# Antibody substitutions against a stress responsive A/B barrel domain protein

Target, Stress responsive A/B Barrel Domain protein (residues unprefixed): MPLHHNVFFSLKDDSPEKIESLLGAIDKYLTHHDGVLHCSGGKLVSDLARPVNDHDFQVGLNVIFETREQHDVYQTAERHLQFINEQKENWDKVRVFDYQS

Starting antibody Fv (heavy chain H:, light chain L:, each numbered sequentially): VH: QVQLVESGGGVVRPGRSLRLSCAASGFTFSDHMFNWVRQAPGKGLEWVAYISSDGEFQYYRDSVKGRFTISRDDSKNTLYLQMNSLRTEDTAVYYCARGAQNTSEGPASPGALDVWGLGTTVTVSS VL: DIVMTQSPLSLSVTPGEPASISCRSSQSLNEGFDYDLLDWYLQKPGHSPQLLIYLASKRFSGVPDRFSGSGSGTEYTLKISRVEAEDVGVYYCMQGPNFKLTFGQGTKLEIK

All structures and binding effects here are computed, not measured, and may be mistaken.

## L:Leu55Asp and L:Phe99Trp

Problem: What is the binding outcome of L:Leu55Asp with L:Phe99Trp?

Solution: A large predicted reduction from the start, which remains the running best. There, L:Phe99 rests against Leu81, Gln82 and Asn85 on a target helix, while L:Leu55 grazes Thr76. The variant cannot be placed reliably. Tryptophan may be too bulky, or aspartate costly to shield from water.

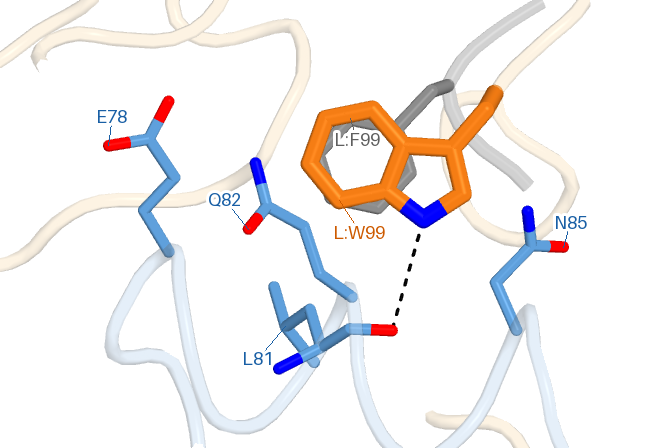
L:Phe99Trp beside Glu78, Leu81, Gln82 and Asn85, with the old side chain gray, the new orange and target residues blue. Here and below, any dashes link polar atoms that lie close in one sampled model; the text follows the consensus of the predictions, so the two can differ.

## H:Ser52Gln and H:Tyr59Gln

Problem: Would H:Ser52Gln with H:Tyr59Gln make a stronger or weaker candidate?

Solution: Weaker, the prediction suggests. In CDR-H2, H:Gln52 reaches Glu78 and hydrogen-bonds to Gln82, but H:Gln59 loses the tyrosine's bond to Gln82. H:Tyr50 also releases Gln82, and H:Glu56 loses its salt bridge to Lys28. New light-chain contacts apparently cannot compensate.

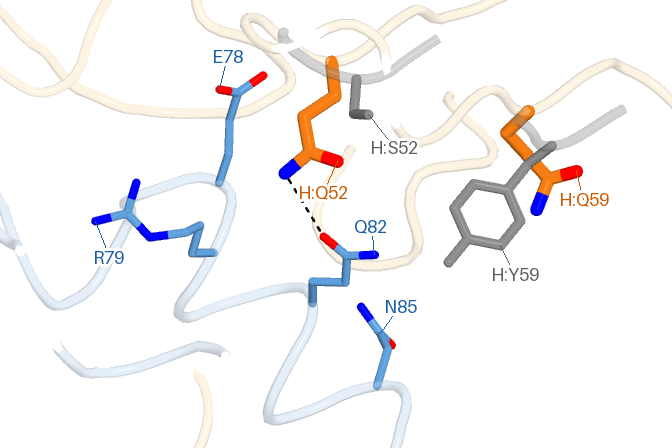
H:Ser52Gln and H:Tyr59Gln beside Glu78, Arg79, Gln82 and Asn85.

## H:Tyr50Asn and L:Phe99Val

Problem: Would H:Tyr50Asn with L:Phe99Val be preferred over the running best?

Solution: No, the start is predicted to bind far better. No dependable pose emerges. The shorter side chains probably cannot reproduce H:Tyr50's hydrogen bonds to Glu78 and Gln82, or L:Phe99's packing along the helix.

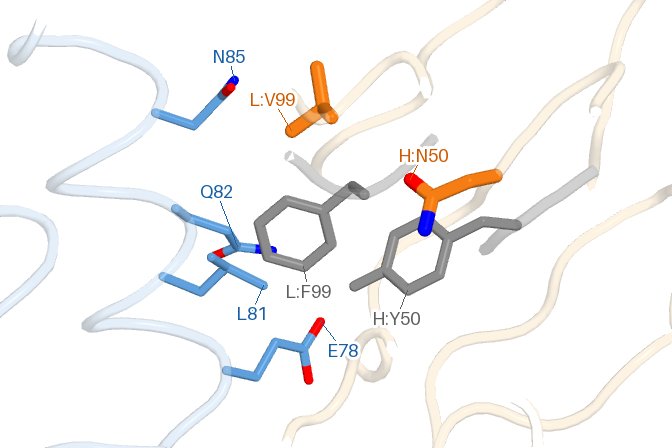
L:Phe99Val and H:Tyr50Asn near Glu78, Leu81, Gln82 and Asn85.

## H:Ser52Asn and L:Phe99Ile

Problem: What do H:Ser52Asn and L:Phe99Ile do to binding?

Solution: They sharply reduce predicted binding. H:Ser52 only brushes Glu78 and Gln82, and the variant's placement is uncertain. Isoleucine is hydrophobic but branched, so it may fit poorly where a flat ring lies, though the asparagine could also contribute.

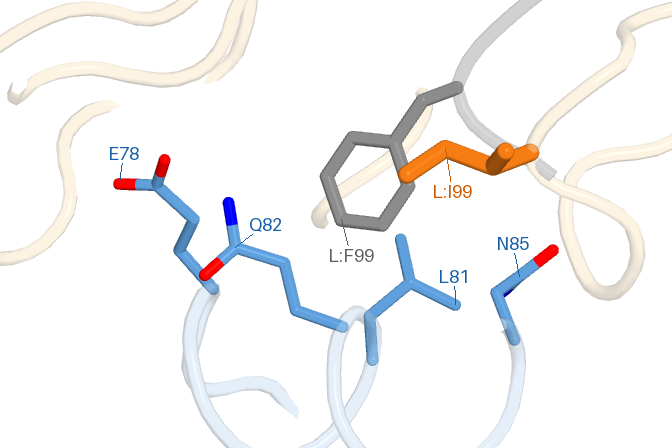
L:Phe99Ile with Glu78, Leu81, Gln82 and Asn85.

## H:Ser53Thr and L:Phe33Leu

Problem: Is the H:Ser53Thr, L:Phe33Leu design a stronger or weaker candidate?

Solution: Stronger, by prediction, and it becomes the running best. H:Thr53 keeps serine's backbone and side-chain hydrogen bonds to Glu78. In CDR-L1, L:Phe33 lies against Ile84, whereas L:Leu33 meets Trp91 and Val94, a hydrophobic patch that may suit leucine's shape. H:Asn102 also gains a bond to Thr76's backbone. Neither substitution can take sole credit.

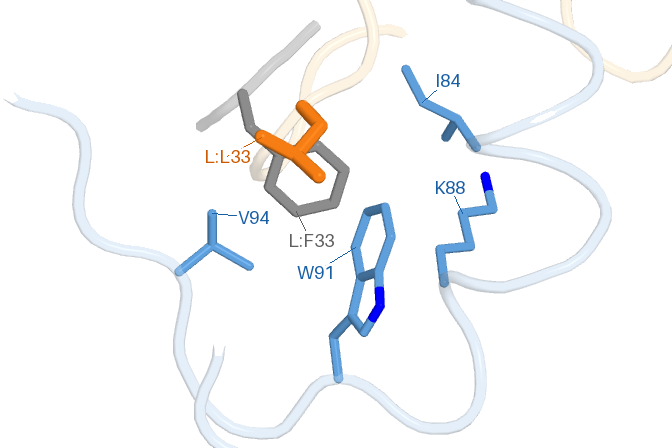
L:Phe33Leu among Ile84, Lys88, Trp91 and Val94.

## H:Phe57Ile and H:Thr103Val

Problem: Would H:Phe57Ile with H:Thr103Val displace the running best?

Solution: No; neither design is predicted to bind better. H:Ile57 preserves the ring's packing against Tyr29 and Gln82, suggesting that a nonaromatic hydrophobe can serve here. H:Val103, like threonine, only skims Val73. The Lys28 salt bridge and H:Asn102's bonds to the target backbone disappear without evident net cost.

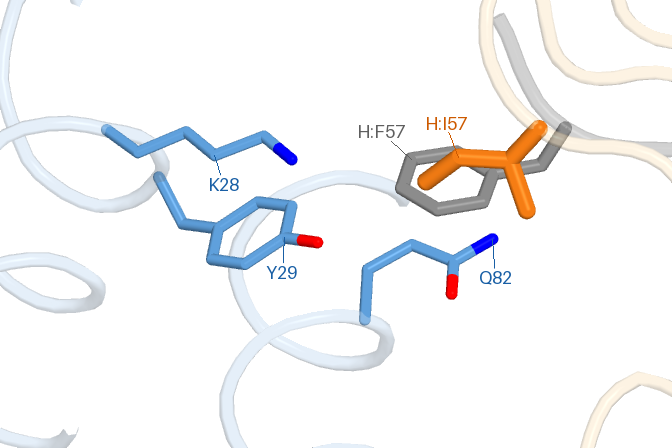
H:Phe57Ile beside Lys28, Tyr29 and Gln82.

## H:Asn102Glu and L:Phe99Met

Problem: What is the binding outcome of H:Asn102Glu with L:Phe99Met?

Solution: A large computed reduction. In CDR-H3, H:Asn102 hydrogen-bonds to Val73 and Thr76. Glutamate instead meets Ala77 and bonds to Glu78's backbone, bringing negative charges together, probably unfavorably. L:Met99 touches Asn85 but gives up the ring's packing against Leu81 and Gln82.

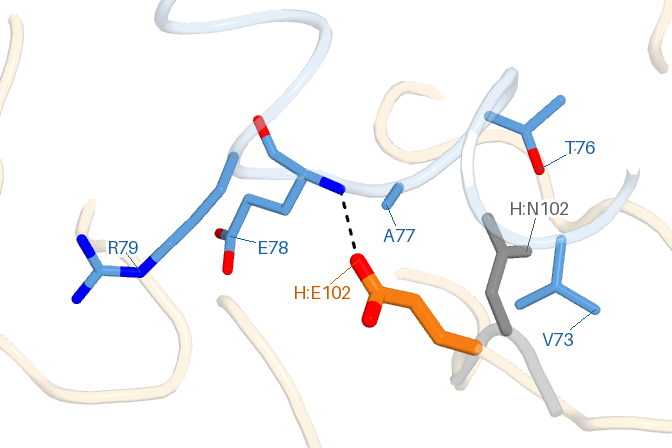
H:Asn102Glu with Val73, Thr76, Ala77, Glu78 and Arg79.

## H:Ala108Leu and L:Tyr35Pro

Problem: Would H:Ala108Leu with L:Tyr35Pro be stronger or weaker?

Solution: Neither; predicted binding is about equal, so the running best stays. H:Leu108 bonds to Thr76, which alanine only grazes, but does so through its backbone. L:Pro35 keeps tyrosine's Thr76 contact and trades Gln75 for Leu81, perhaps an even exchange.

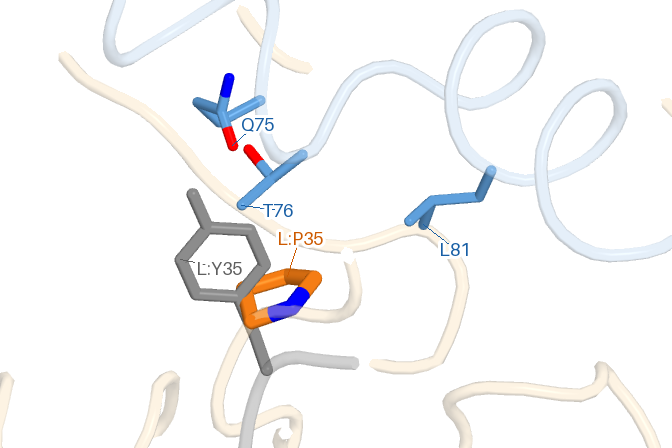
L:Tyr35Pro beside Gln75, Thr76 and Leu81.

## H:Thr103Val and L:Leu55Phe

Problem: Would H:Thr103Val with L:Leu55Phe be preferred for engaging the target?

Solution: No, the running best is expected to bind far better. L:Phe55 presses against Thr76, which leucine scarcely reaches, and H:Val103 drifts from Val73 toward Asp34. H:Asn102 loses its bonds to the target backbone, and H:Tyr50 its bond to Gln82. Since H:Thr103Val is tolerated alongside H:Phe57Ile, the bulky phenylalanine is the likelier cause.

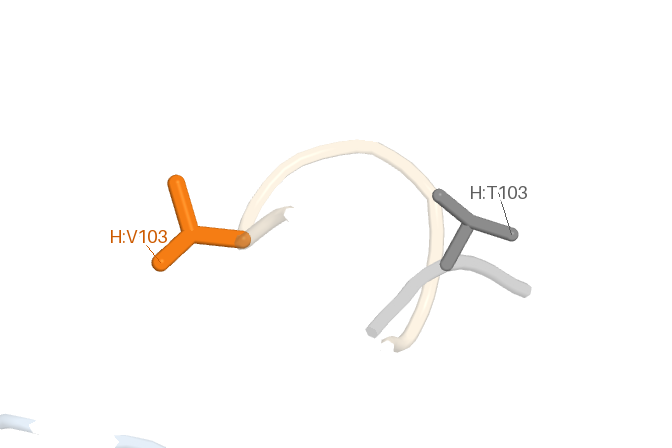
H:Thr103Val, with the old binder laid onto the new pose and no target residue close enough to draw.

## H:Thr103Val and L:Leu37Asp

Problem: How does binding respond to H:Thr103Val with L:Leu37Asp?

Solution: With a steep predicted fall. The variant has no trustworthy pose, but in the running best L:Leu37 makes hydrophobic contact with Leu81. Putting a charge there probably costs more than changing the peripheral H:Thr103.

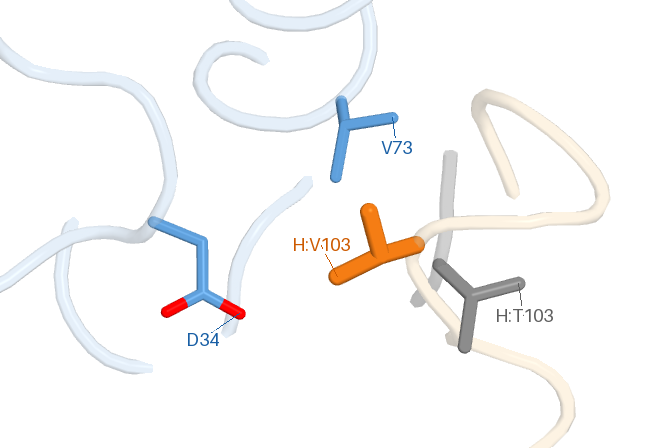
H:Thr103Val with the target's Asp34 and Val73.

## H:Gly111Leu and L:Asp36Asn

Problem: Do H:Gly111Leu and L:Asp36Asn give a stronger or weaker candidate?

Solution: Stronger, as modelled, and both carry forward. H:Gly111 has no lasting target contact, whereas leucine extends from CDR-H3 onto Leu81, plausibly burying more hydrophobic surface. Neither L:Asp36 nor L:Asn36 steadily touches the target, although removing the charge could help indirectly.

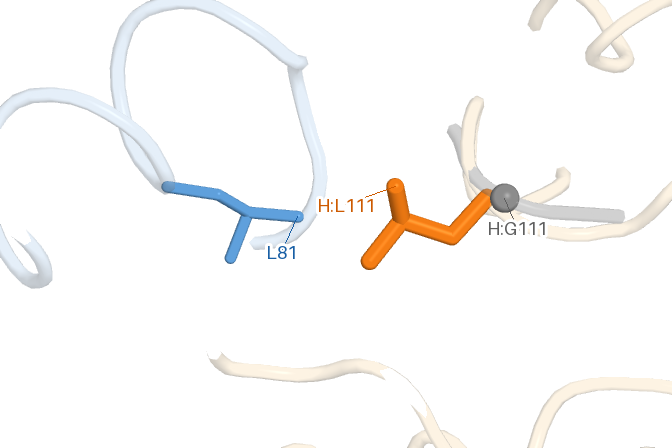
H:Gly111Leu beside Leu81.

## H:Ser104Pro and L:Asp34Thr

Problem: Would H:Ser104Pro with L:Asp34Thr be preferred over the running best?

Solution: Yes, it is predicted to bind better and takes over. Neither original residue holds a steady target contact. H:Pro104 now leans on Val73 and may stiffen its loop. L:Thr34 bonds to Gln75's backbone and touches Leu81, mixed surroundings that seem suited to threonine's hydroxyl and methyl groups.

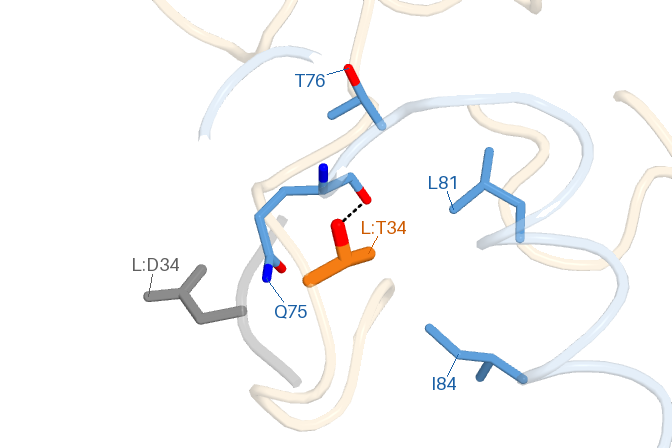
L:Asp34Thr near Gln75, Thr76, Leu81 and Ile84, with the old binder laid onto the new pose.

## H:Thr53Ser and L:Tyr35Pro

Problem: What is the binding outcome of H:Thr53Ser with L:Tyr35Pro?

Solution: A predicted reduction. H:Ser53 retains the bonds to Glu78. L:Tyr35, however, now hydrogen-bonds to Asp72, and proline gives that up while neighboring L:Thr34 loses its bond to Gln75. Proline may cost more than before because this loop has more to lose, though the serine could share responsibility.

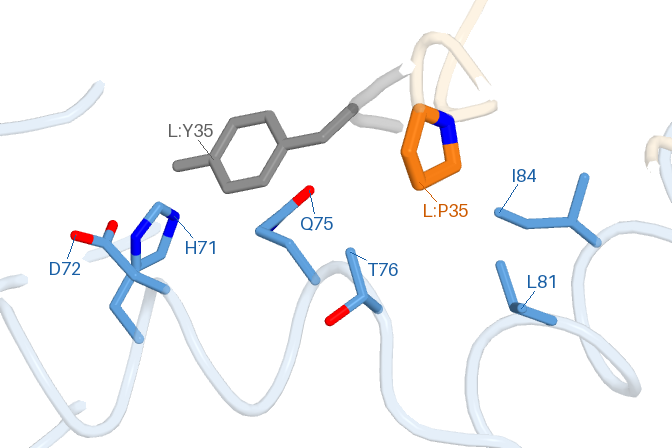
L:Tyr35Pro with His71, Asp72, Gln75, Thr76, Leu81 and Ile84.

## H:Pro107Ile and L:Phe99Thr

Problem: Would H:Pro107Ile with L:Phe99Thr be stronger or weaker?

Solution: Much weaker, according to the prediction. No reliable complex emerges. Replacing H:Pro107 may loosen the loop against Val73, while small, polar threonine probably cannot cover Leu81, Gln82 and Asn85 as phenylalanine does.

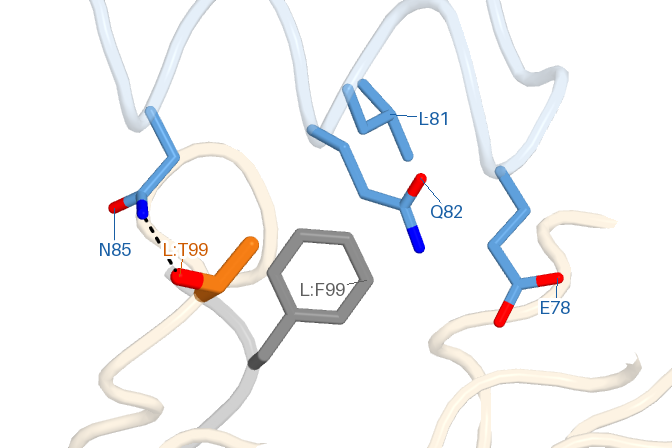
L:Phe99Thr beside Glu78, Leu81, Gln82 and Asn85.

## H:Pro104Tyr and L:Thr34Trp

Problem: Would H:Pro104Tyr with L:Thr34Trp be the preferred design?

Solution: No, the running best has better computed binding. H:Tyr104 leaves Val73 and merely brushes Glu69, while L:Trp34 loses threonine's hold on Gln75 and Leu81. Both sites appear to suit compact side chains better than large rings.

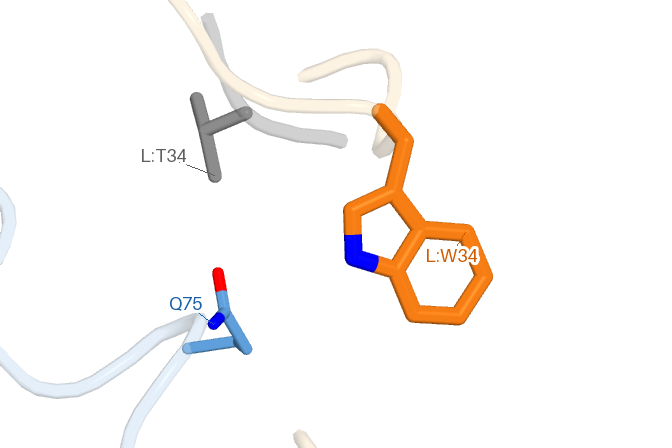
L:Thr34Trp near Gln75, with the old binder laid onto the new pose.

## H:Asp54Lys and L:Leu37Gln

Problem: What happens to binding with H:Asp54Lys and L:Leu37Gln?

Solution: A large reduction is predicted. Reversing H:Asp54's charge removes its salt bridge to Arg79. L:Gln37 keeps leucine's contact with Thr76 but loses Leu81. As with aspartate there, a polar side chain seems a poor partner for that hydrophobic surface.

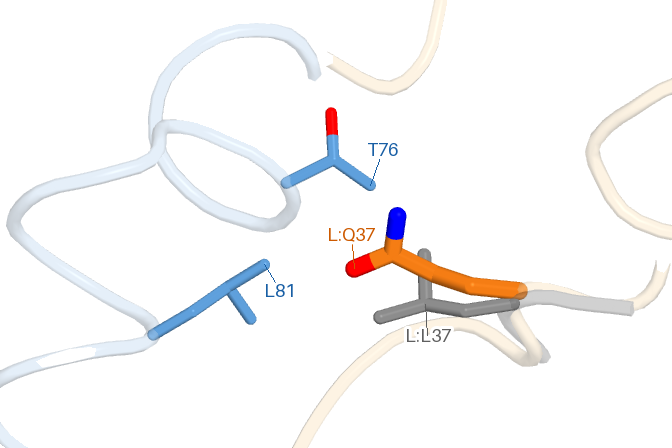
L:Leu37Gln beside Thr76 and Leu81.

## The substitutions carried forward

The overall best design combines H:Ser53Thr, H:Ser104Pro, H:Gly111Leu, L:Phe33Leu, L:Asp34Thr and L:Asp36Asn, and is predicted to bind far better than the start.

Its sequence: VH: QVQLVESGGGVVRPGRSLRLSCAASGFTFSDHMFNWVRQAPGKGLEWVAYISTDGEFQYYRDSVKGRFTISRDDSKNTLYLQMNSLRTEDTAVYYCARGAQNTPEGPASPLALDVWGLGTTVTVSS VL: DIVMTQSPLSLSVTPGEPASISCRSSQSLNEGLTYNLLDWYLQKPGHSPQLLIYLASKRFSGVPDRFSGSGSGTEYTLKISRVEAEDVGVYYCMQGPNFKLTFGQGTKLEIK

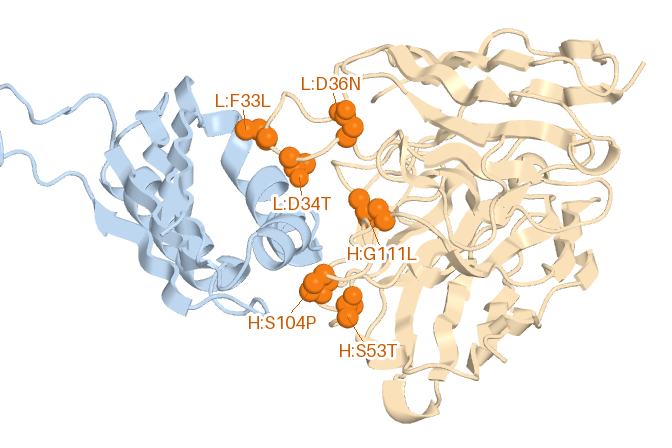
The final complex, target pale blue and binder pale orange, with side chains that differ from the start as orange spheres.

## What does this target want?

The predictions favor hydrophobic cover around Leu81 from L:Leu37, H:Leu111 and L:Phe99. Every design replacing that phenylalanine fares far worse, although each carries another substitution too. Nearby, they favor modest side chains: L:Leu33 against Trp91 and Val94, L:Thr34 at Gln75, and H:Pro104 on Val73.

Around this packing, the favored design matches polar partners. H:Tyr50, H:Thr53 and H:Tyr59 offer hydroxyls to Glu78 or Gln82, and L:Tyr35 to Asp72. Neutral H:Asn102 bonds to Val73 and Thr76, while acidic H:Asp54 and H:Glu56 face Arg79 and Lys28.

As far as paired substitutions can tell, the predictions discourage polar replacements for L:Leu37, like charges near Glu78 or Arg79, and large rings in place of L:Thr34, L:Leu55 or H:Pro104.